Engineer: The target is universal stress protein F from Alphaproteobacteria: MATKILLPIDHTDDRSWKLALPVALEQAKFYGAELHAVAVIPEIILLPNLPANYGAGAKDHVRNAVQAILDHGNASDVQVHVEEGSVYREILKLAYKDGFDLIVMASTKGDFPNYEIGPNLARVVRNAHCTVMVVRDQSR

The starting binder is a nanobody, numbered sequentially along its chain: QVQLQESGGGLVQPGGSLRLSCAASGTIVRLSIMGWYRQAPGKERELVASILPDGDTDYAESVEGRFTISRDNVKNTLYLQMNSLKPEDTAMYYCRDEFRESWGQGTQVTVSS

This is the structural model for those sequences.
Amino acid sequence: MATKILLPIDHTDDRSWKLALPVALEQAKFYGAELHAVAVIPEIILLPNLPANYGAGAKDHVRNAVQAILDHGNASDVQVHVEEGSVYREILKLAYKDGFDLIVMASTKGDFPNYEIGPNLARVVRNAHCTVMVVRDQSR
Amino acid sequence: QVQLQESGGGLVQPGGSLRLSCAASGTIVRLSIMGWYRQAPGKERELVASILPDGDTDYAESVEGRFTISRDNVKNTLYLQMNSLKPEDTAMYYCRDEFRESWGQGTQVTVSS
């Protein structure tokens, strides 16, 4: 029984959330669970010659973009996390640290429909401590 | 309680090699995301290498091809093999259990001629 659900969102690619967000919302409603979203951005501190506050501005931009996605999806109450680092690593860390018991992720759509699993999804599935629900695009 | 004890640091000439060890207790290295971090004077602590429960590894670009993370699951120990060392690798090196958010005390690596 899920009590906390994590939905990774890449704001630059609507395939990461277009189908997965409605599924995550249905799961949260069914279980009475908290739904949280996470976006992962590259670690800004490793970029030389950037202003000291550049990282905070980049995170705020991504947070606002994710919030806009959630608002349009009737999910304004979903808590948003923005992490810096590698996508799969930060998803796994957050899921463990904050006690998530379900991760809902979209599969990657490639040239060969429905059999391709992206490298971030594959690593999350293999290494997660909790249930991972993979939402596939069935429009073929 | 998680305890992580690093060892194997020291003074080495450029081009040399060192192997760092991190003996772990209170956690199972195989079941966590384990990482090596480093902090040079005046800089932020940065991730150098990580290893996932399934054995997949990832490296900072600055060390890829020169450093190798590994583990011994029987000894519950994490390793970092450092080859072709450069002066810019000089730092305090830390072992971390990412799931437990636990740090070791660090071991100093100094690369100088």
């Amino acid at each position: 029984m899920a009590t906390k659900i994590l939905l990774p969102i890449d704001h630059t690619d609507d395939r990461s959330w277009k189908l997965a967000l409605p599924v995550a919302l249905e799961q949260a409603k069914f279980y009475g669970a908290e739904l949280h979203a996470v976006a992962v951005i590259p670690e800004i501190i490793l970029l030389p010659n950037l202003p000291a506050n550049y990282g905070a501005g980049a995170k705020d931009h991504v947070r606002n973009a994710v919030q806009a996605i959630l608002d349009h999806g009737n999910a304004s109450d979903v808590q948003v996390h923005v992490e810096e680092g590698s996508v799969y690593r930060e998803i796994l860390k957050l899921a463990y640290k904050d006690g998530f018991d379900l991760i809902v992720m979209a599969s990657t759509k490639g040239d060969f429909p429905n059999y391709e699993i992206g490298p971030n999804l594959a690593r999350v599935v293999r290494n997660a401590h909790c249930t991972v629900m993979v939402v596939r695009d069935q429009s073929r | 309680q998680v305890q992580l004890q690093e060892s194997g640091g020291g003074l080495v000439q450029p081009g040399g090699s060192l192997r760092l060890s991190c003996a772990a207790s209170g956690t199972i290295v195989r079941l966590s995301i384990m990482g090596w971090y480093r902090q040079a004077p005046g800089k932020e602590r940065e991730l150098v290498a990580s290893i996932l429960p399934d054995g997949d590894t990832d490296y900072a670009e600055s060390v890829e091809g020169r450093f190798t993370i590994s583990r011994d699951n029987v000894k519950n120990t994490l390793y970092l093999q450092m080859n072709s060392l450069k002066p810019e690798d000089t730092a305090m090196y830390y072992c971390r259990d990412e799931f437990r958010e636990s740090w070791g005390q660090g071991t100093q690596v100094t690369v100088s001629s």

Where does it sit?

Analyst: On a helical, positively charged patch of the target: Tyr88, Arg89, Leu92, Lys93, Tyr96, Lys97, Arg123, Arg126 and Asn127. Nothing here is measured in a lab; the structures and the verdicts both come from a prediction model. Each step is compared with the incumbent, the best design so far.

Engineer: What do Ile33Phe in CDR1 and Leu52Arg in CDR2 do?

Analyst: Predicted affinity falls sharply. Ile33 originally rests on the target's Leu92, and Leu52 on its Tyr88, Arg123 and Asn127. The variant cannot be placed reliably, so its contacts are unknown. An arginine beside the target's Arg123 could plausibly be repelled.

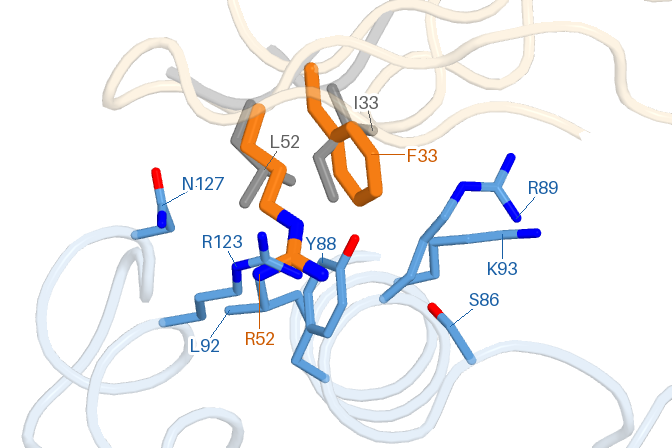
Ile33Phe and Leu52Arg overlaid on the earlier pose near the target's Tyr88, Leu92 and Arg123, with old side chains gray, new ones orange and target residues blue. Each close-up shows one of several predicted models, with close polar atoms joined by dashes; only those that persist from model to model count as bonds in the text.

Engineer: And Arg100Lys with Glu101Leu, in CDR3?

Analyst: Computed binding goes down. Arg100 hydrogen-bonds to the target's Tyr96, which lysine only grazes. Leu101 still lies against the target's Lys97 but cannot keep glutamate's salt bridge. Either loss could matter.

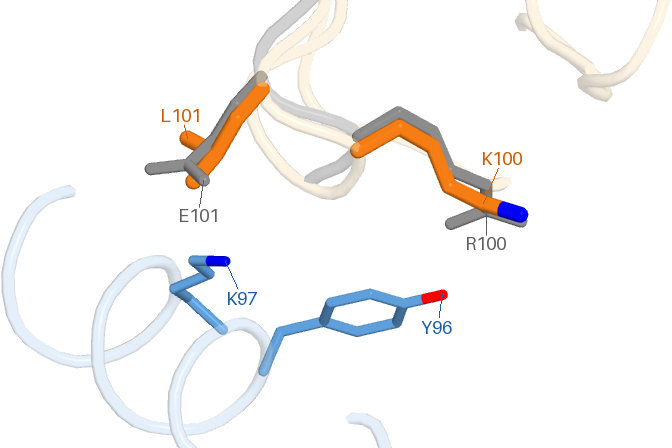
Arg100Lys and Glu101Leu beside the target's Tyr96 and Lys97.

Engineer: What about Arg100Tyr with Glu101Asp?

Analyst: That pair is predicted to be harmful. Tyr100 keeps the hydrogen bond to the target's Tyr96, and the shorter Asp101 keeps the bridge to Lys97, though not the packing. The binder's Arg96 also ends up near the target's Lys93, putting like charges together. Preserving the polar bonds is apparently not enough.

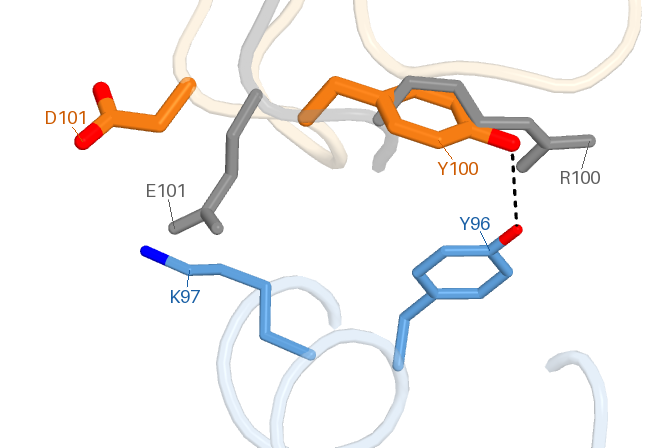
Arg100Tyr and Glu101Asp with the target's Tyr96 and Lys97.

Engineer: How does Ile33Phe fare with Arg100Lys?

Analyst: Predicted affinity rises, and this becomes the incumbent. Position 33 trades the target's Leu92 for Arg89 and Lys93, whose long side chains can suit an aromatic ring. Lys100 leans on the target's Tyr96 without the hydrogen bond, and the binder's Ser50 gains one to Arg89. The gain comes despite the binder's Arg96 again approaching Lys93. Both substitutions appear earlier in losing pairs, which casts suspicion on their partners there, but neither is isolated here.

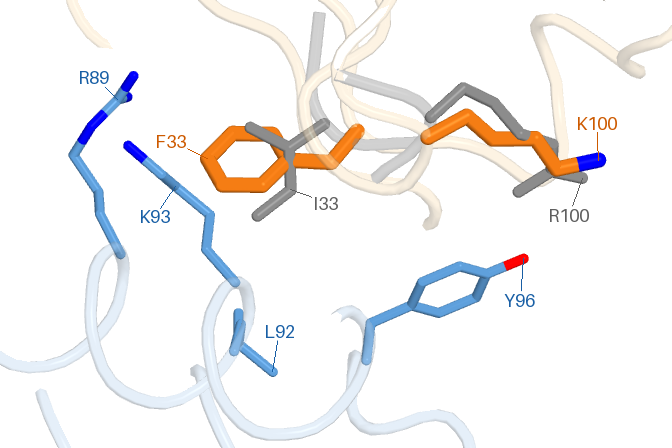
Ile33Phe and Arg100Lys among the target's Arg89, Leu92, Lys93 and Tyr96.

Engineer: What happens with Asp58Lys in CDR2 and Phe99Glu in CDR3?

Analyst: The design is far less likely to bind, by the model, and has no dependable pose. In the incumbent, Asp58 hydrogen-bonds to the target's Tyr88, while Phe99 covers its Leu92 and Tyr96. Adding a positive charge near this basic patch and putting an acid on a hydrophobic surface could both be costly.

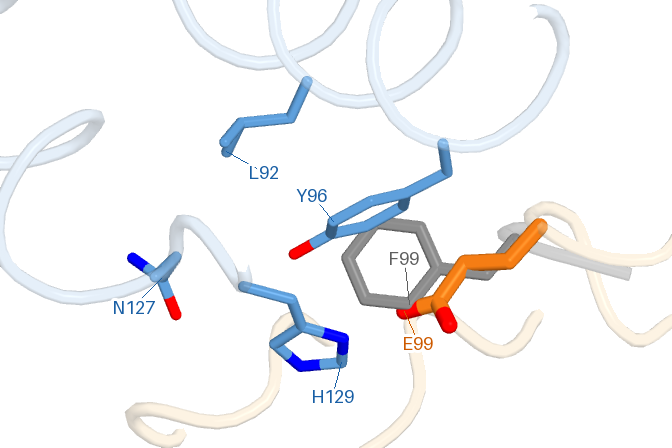
Phe99Glu near the target's Leu92 and Tyr96.

Engineer: And Phe33Met with Pro53Ala, in CDR1 and CDR2?

Analyst: Predicted affinity falls. Methionine reaches the same target residues as the ring, Arg89 and Lys93. Ala53 exchanges proline's packing on the target's Asn127 for a backbone hydrogen bond, and the binder's Lys100 leaves Tyr96. Both replacements are more flexible, which may loosen the fit.

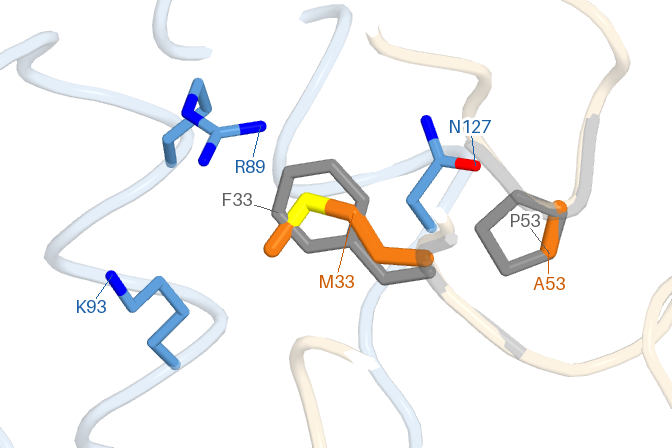
Phe33Met and Pro53Ala with the target's Arg89, Lys93 and Asn127.

Engineer: Do Asp54Glu in CDR2 and Arg96Lys in CDR3 change anything?

Analyst: Yes, computed binding goes down. Asp54 has a salt bridge to the target's Arg126 and both side-chain and backbone hydrogen bonds to Asn127. The longer glutamate touches both residues but bonds only through backbone, so retaining a charge does not guarantee its bridge. The binder's Lys96 remains a positive charge near the target's Lys93.

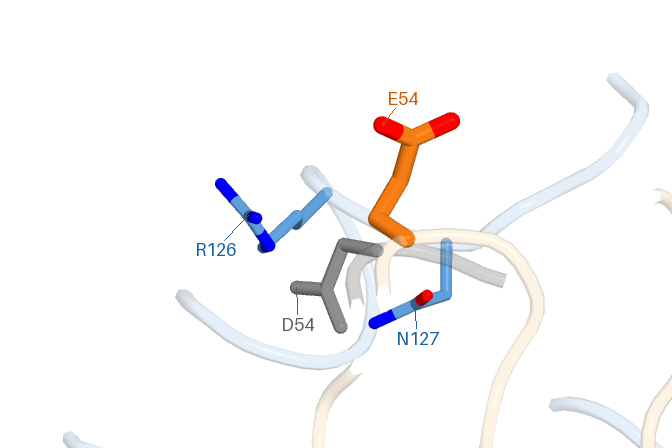
Asp54Glu beside the target's Arg126 and Asn127.

Engineer: What about Asp58Phe with Lys100Tyr?

Analyst: They are predicted to be very harmful. Phe58 loses the hydrogen bond to the target's Tyr88 and scarcely meets it, while Tyr100 only brushes Tyr96. The binder's Phe99 also comes away from Leu92. The new rings seem to add bulk without useful packing.

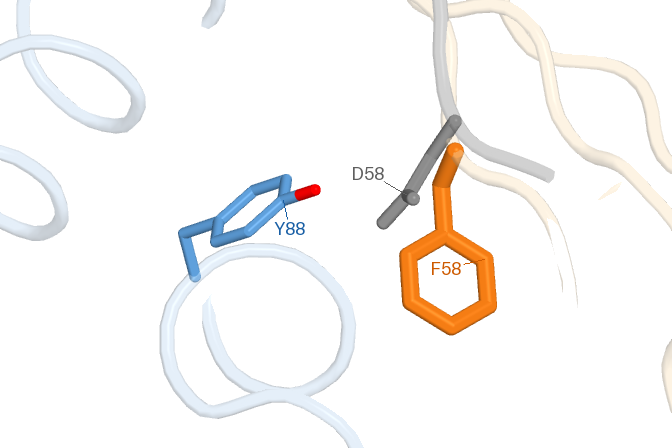
Asp58Phe next to the target's Tyr88.

Engineer: And Ser50Thr with Asp54Asn, both in CDR2?

Analyst: Predicted affinity falls a long way. Threonine keeps serine's hydrogen bond to the target's Arg89. Asparagine resembles aspartate in shape but is neutral, and it loses the Arg126 bridge and the side-chain bond to Asn127. That is the visible damage, though threonine's extra methyl may contribute.

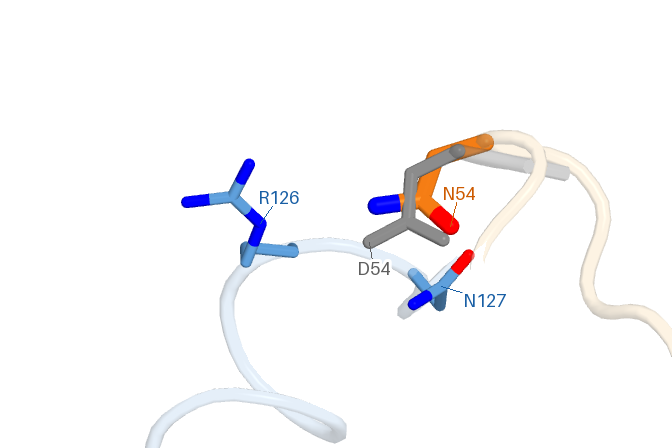
Asp54Asn with the target's Arg126 and Asn127.

Engineer: How do Asp54Gln and Asp58Tyr compare?

Analyst: Together they are predicted to be harmless, leaving things about level, and the incumbent stays. Gln54 swaps the Arg126 bridge for packing and backbone bonds to the target's Arg126 and Asn127. Tyr58 hardly reaches Tyr88. Elsewhere, the binder's Ser50, Leu52 and Asp56 gain contacts while Phe99 and Lys100 lose some. The contacts don't clearly explain the tie, but it suggests neither aspartate is indispensable.

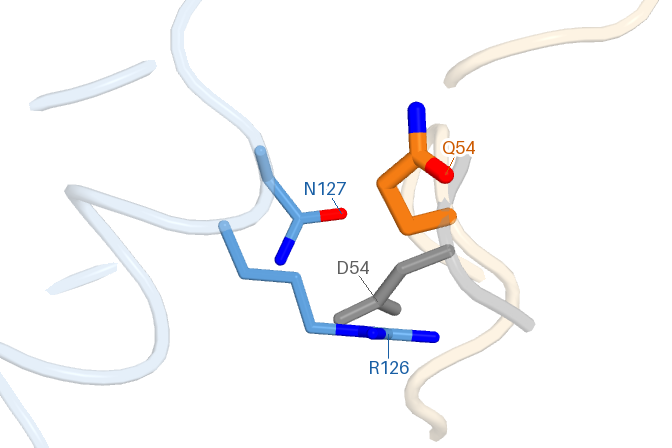
Asp54Gln near the target's Arg126 and Asn127.

Engineer: What comes of Phe33Trp with Leu52Asp?

Analyst: Computed binding goes down steeply, and no trustworthy pose emerges. Tryptophan may be too large for Phe33's place against the target's Arg89 and Lys93. Aspartate removes the hydrophobic side chain that rests on Tyr88 and Asn127. With arginine also faring badly at position 52, a charge of either sign may be unwelcome there.

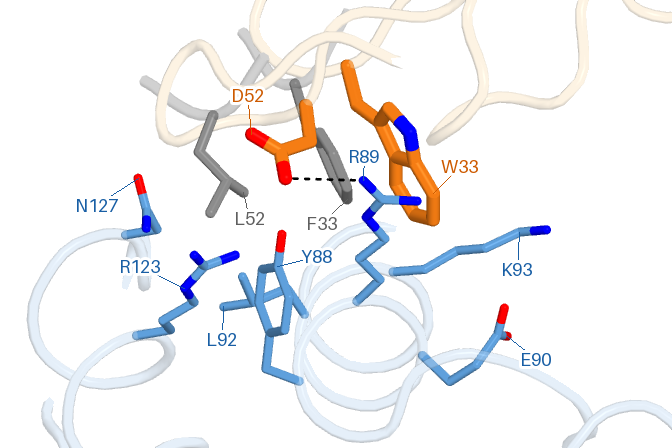
Phe33Trp and Leu52Asp around the target's Tyr88, Arg89, Lys93 and Asn127.

Engineer: And Asp58Glu with Glu101Gln?

Analyst: The binder is less likely to bind, by the model. Glu58 keeps the hydrogen bond to the target's Tyr88, and Gln101 packs against Lys97, which the incumbent's glutamate only skims. These contacts don't account for the loss; having less negative charge facing a positive site might.

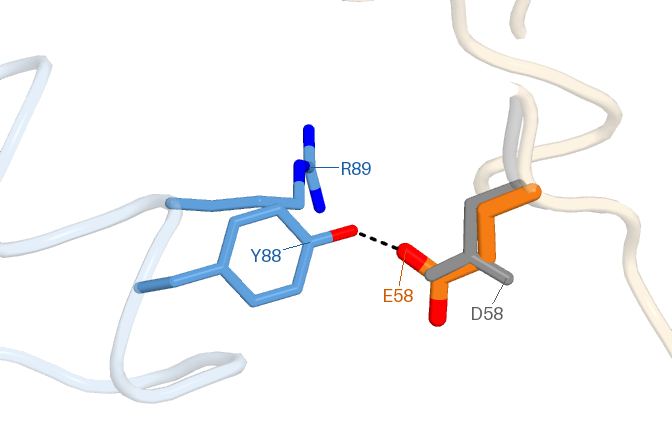
Asp58Glu beside the target's Tyr88 and Arg89.

Engineer: What do Arg96Gln and Phe99Val do in CDR3?

Analyst: Predicted affinity falls heavily, and the pose becomes too uncertain to read. Glutamine should remove the repulsion from the target's Lys93, but valine is probably too small to span Leu92 and Tyr96 as Phe99 does. The binder's Arg96 might also support its own loop; this pair cannot tell us.

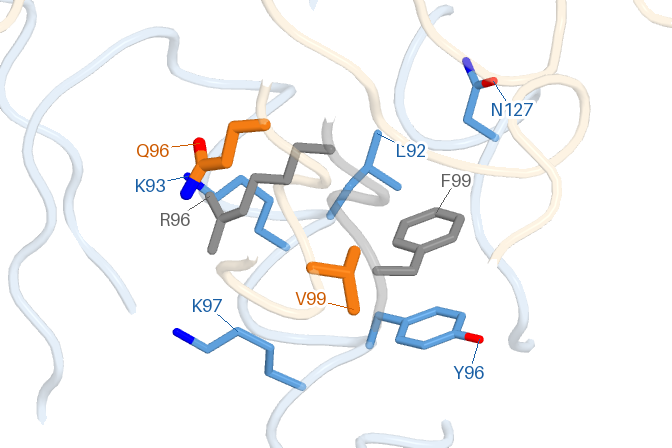
Arg96Gln and Phe99Val near the target's Leu92, Lys93 and Tyr96.

Engineer: What about Asp58Trp with Phe99Arg?

Analyst: The combination is predicted to be harmful. Trp58 gives up the hydrogen bond and only grazes the target's Ser86 and Tyr88. Arg99 holds Tyr96 but loses Leu92. The binder's Phe33 now touches both, perhaps compensating in part, while Glu98 loses its bridge to the target's Lys93 and Lys100 leaves Tyr96.

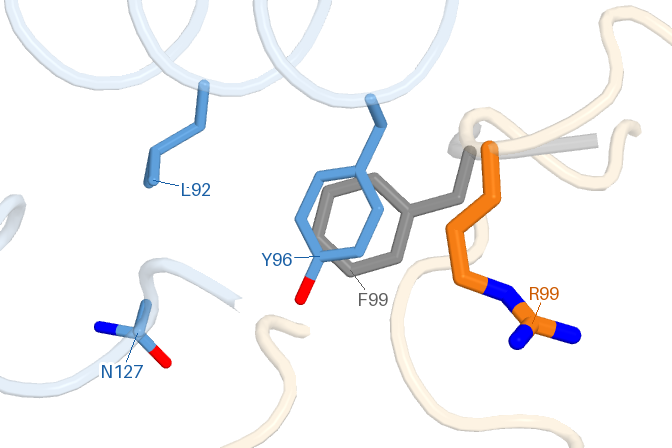
Phe99Arg with the target's Leu92 and Tyr96.

Engineer: And Phe33Tyr with Leu52Met?

Analyst: Computed binding goes down by a wide margin. Tyr33 keeps the ring's packing and adds a hydrogen bond to the target's Arg89, and Met52 extends leucine's contacts to Arg89 and Leu92. However, the binder's Glu98 loses its Arg89 bridge and its packing on Lys93, and Asp58 loses its bond to Tyr88. The new contacts may displace more valuable ones.

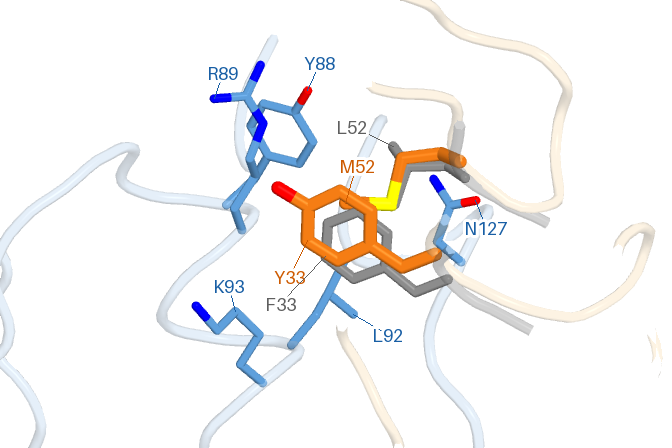
Phe33Tyr and Leu52Met among the target's Tyr88, Arg89, Leu92 and Lys93.

Engineer: How do Ile28Thr and Leu31Glu in CDR1 fare?

Analyst: They are predicted to be helpful, giving a new incumbent. Neither position touches the target consistently, before or after, so direct contacts offer no explanation. Glutamate may attract the positive patch from a distance, or the more polar pair may change how the loop sits.

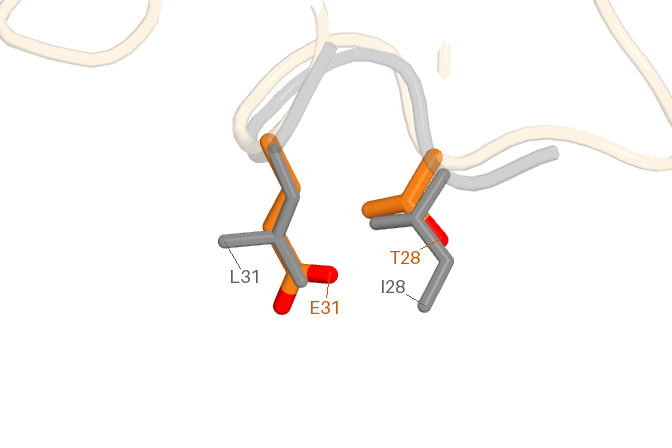
Ile28Thr and Leu31Glu, with no target residue close enough to draw.

Engineer: Which design is best overall?

Analyst: The one carrying Ile28Thr, Leu31Glu, Ile33Phe and Arg100Lys: QVQLQESGGGLVQPGGSLRLSCAASGTTVRESFMGWYRQAPGKERELVASILPDGDTDYAESVEGRFTISRDNVKNTLYLQMNSLKPEDTAMYYCRDEFKESWGQGTQVTVSS

Its predicted affinity is far above the starting design's, and the modelled interface is moderately confident.

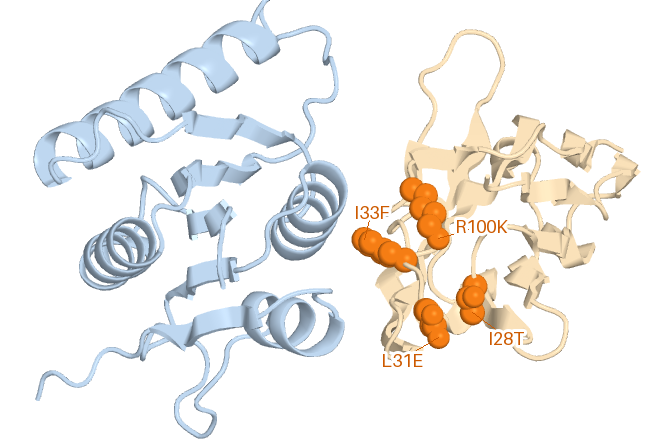
The final complex, target in pale blue and binder in pale orange, with side chains that differ from the start as orange spheres.

Engineer: So what does this target want from a binder?

Analyst: The predictions favor well-fitted hydrophobic side chains surrounded by acids. The binder's Phe33 lies on the target's Arg89 and Lys93, Phe99 spans Leu92 and Tyr96, and Leu52 meets Tyr88, Arg123 and Asn127, with Pro53 also on Asn127. Among the binder's acids, Asp54 pairs with Arg126, Asp56 with Arg123 and Arg126, Asp58 with Arg123 and the Tyr88 hydroxyl, and Glu98 with Arg89 and Lys93. Glu101 rests on Lys97. The binder's Ser50 and framework Tyr37 hydrogen-bond to the target's Arg89, and framework Leu47 lies against it. Polar residues at binder positions 28 and 31 are favored as a pair.

The predictions argue against charges at binder positions 52 and 99, shrinking Phe99, enlarging Phe33, and disturbing Glu98's bridges. Aspartate is the safer choice at 54 and 58, although glutamine and tyrosine are tolerated there together. Because the substitutions all come in pairs, each single-position preference remains an inference.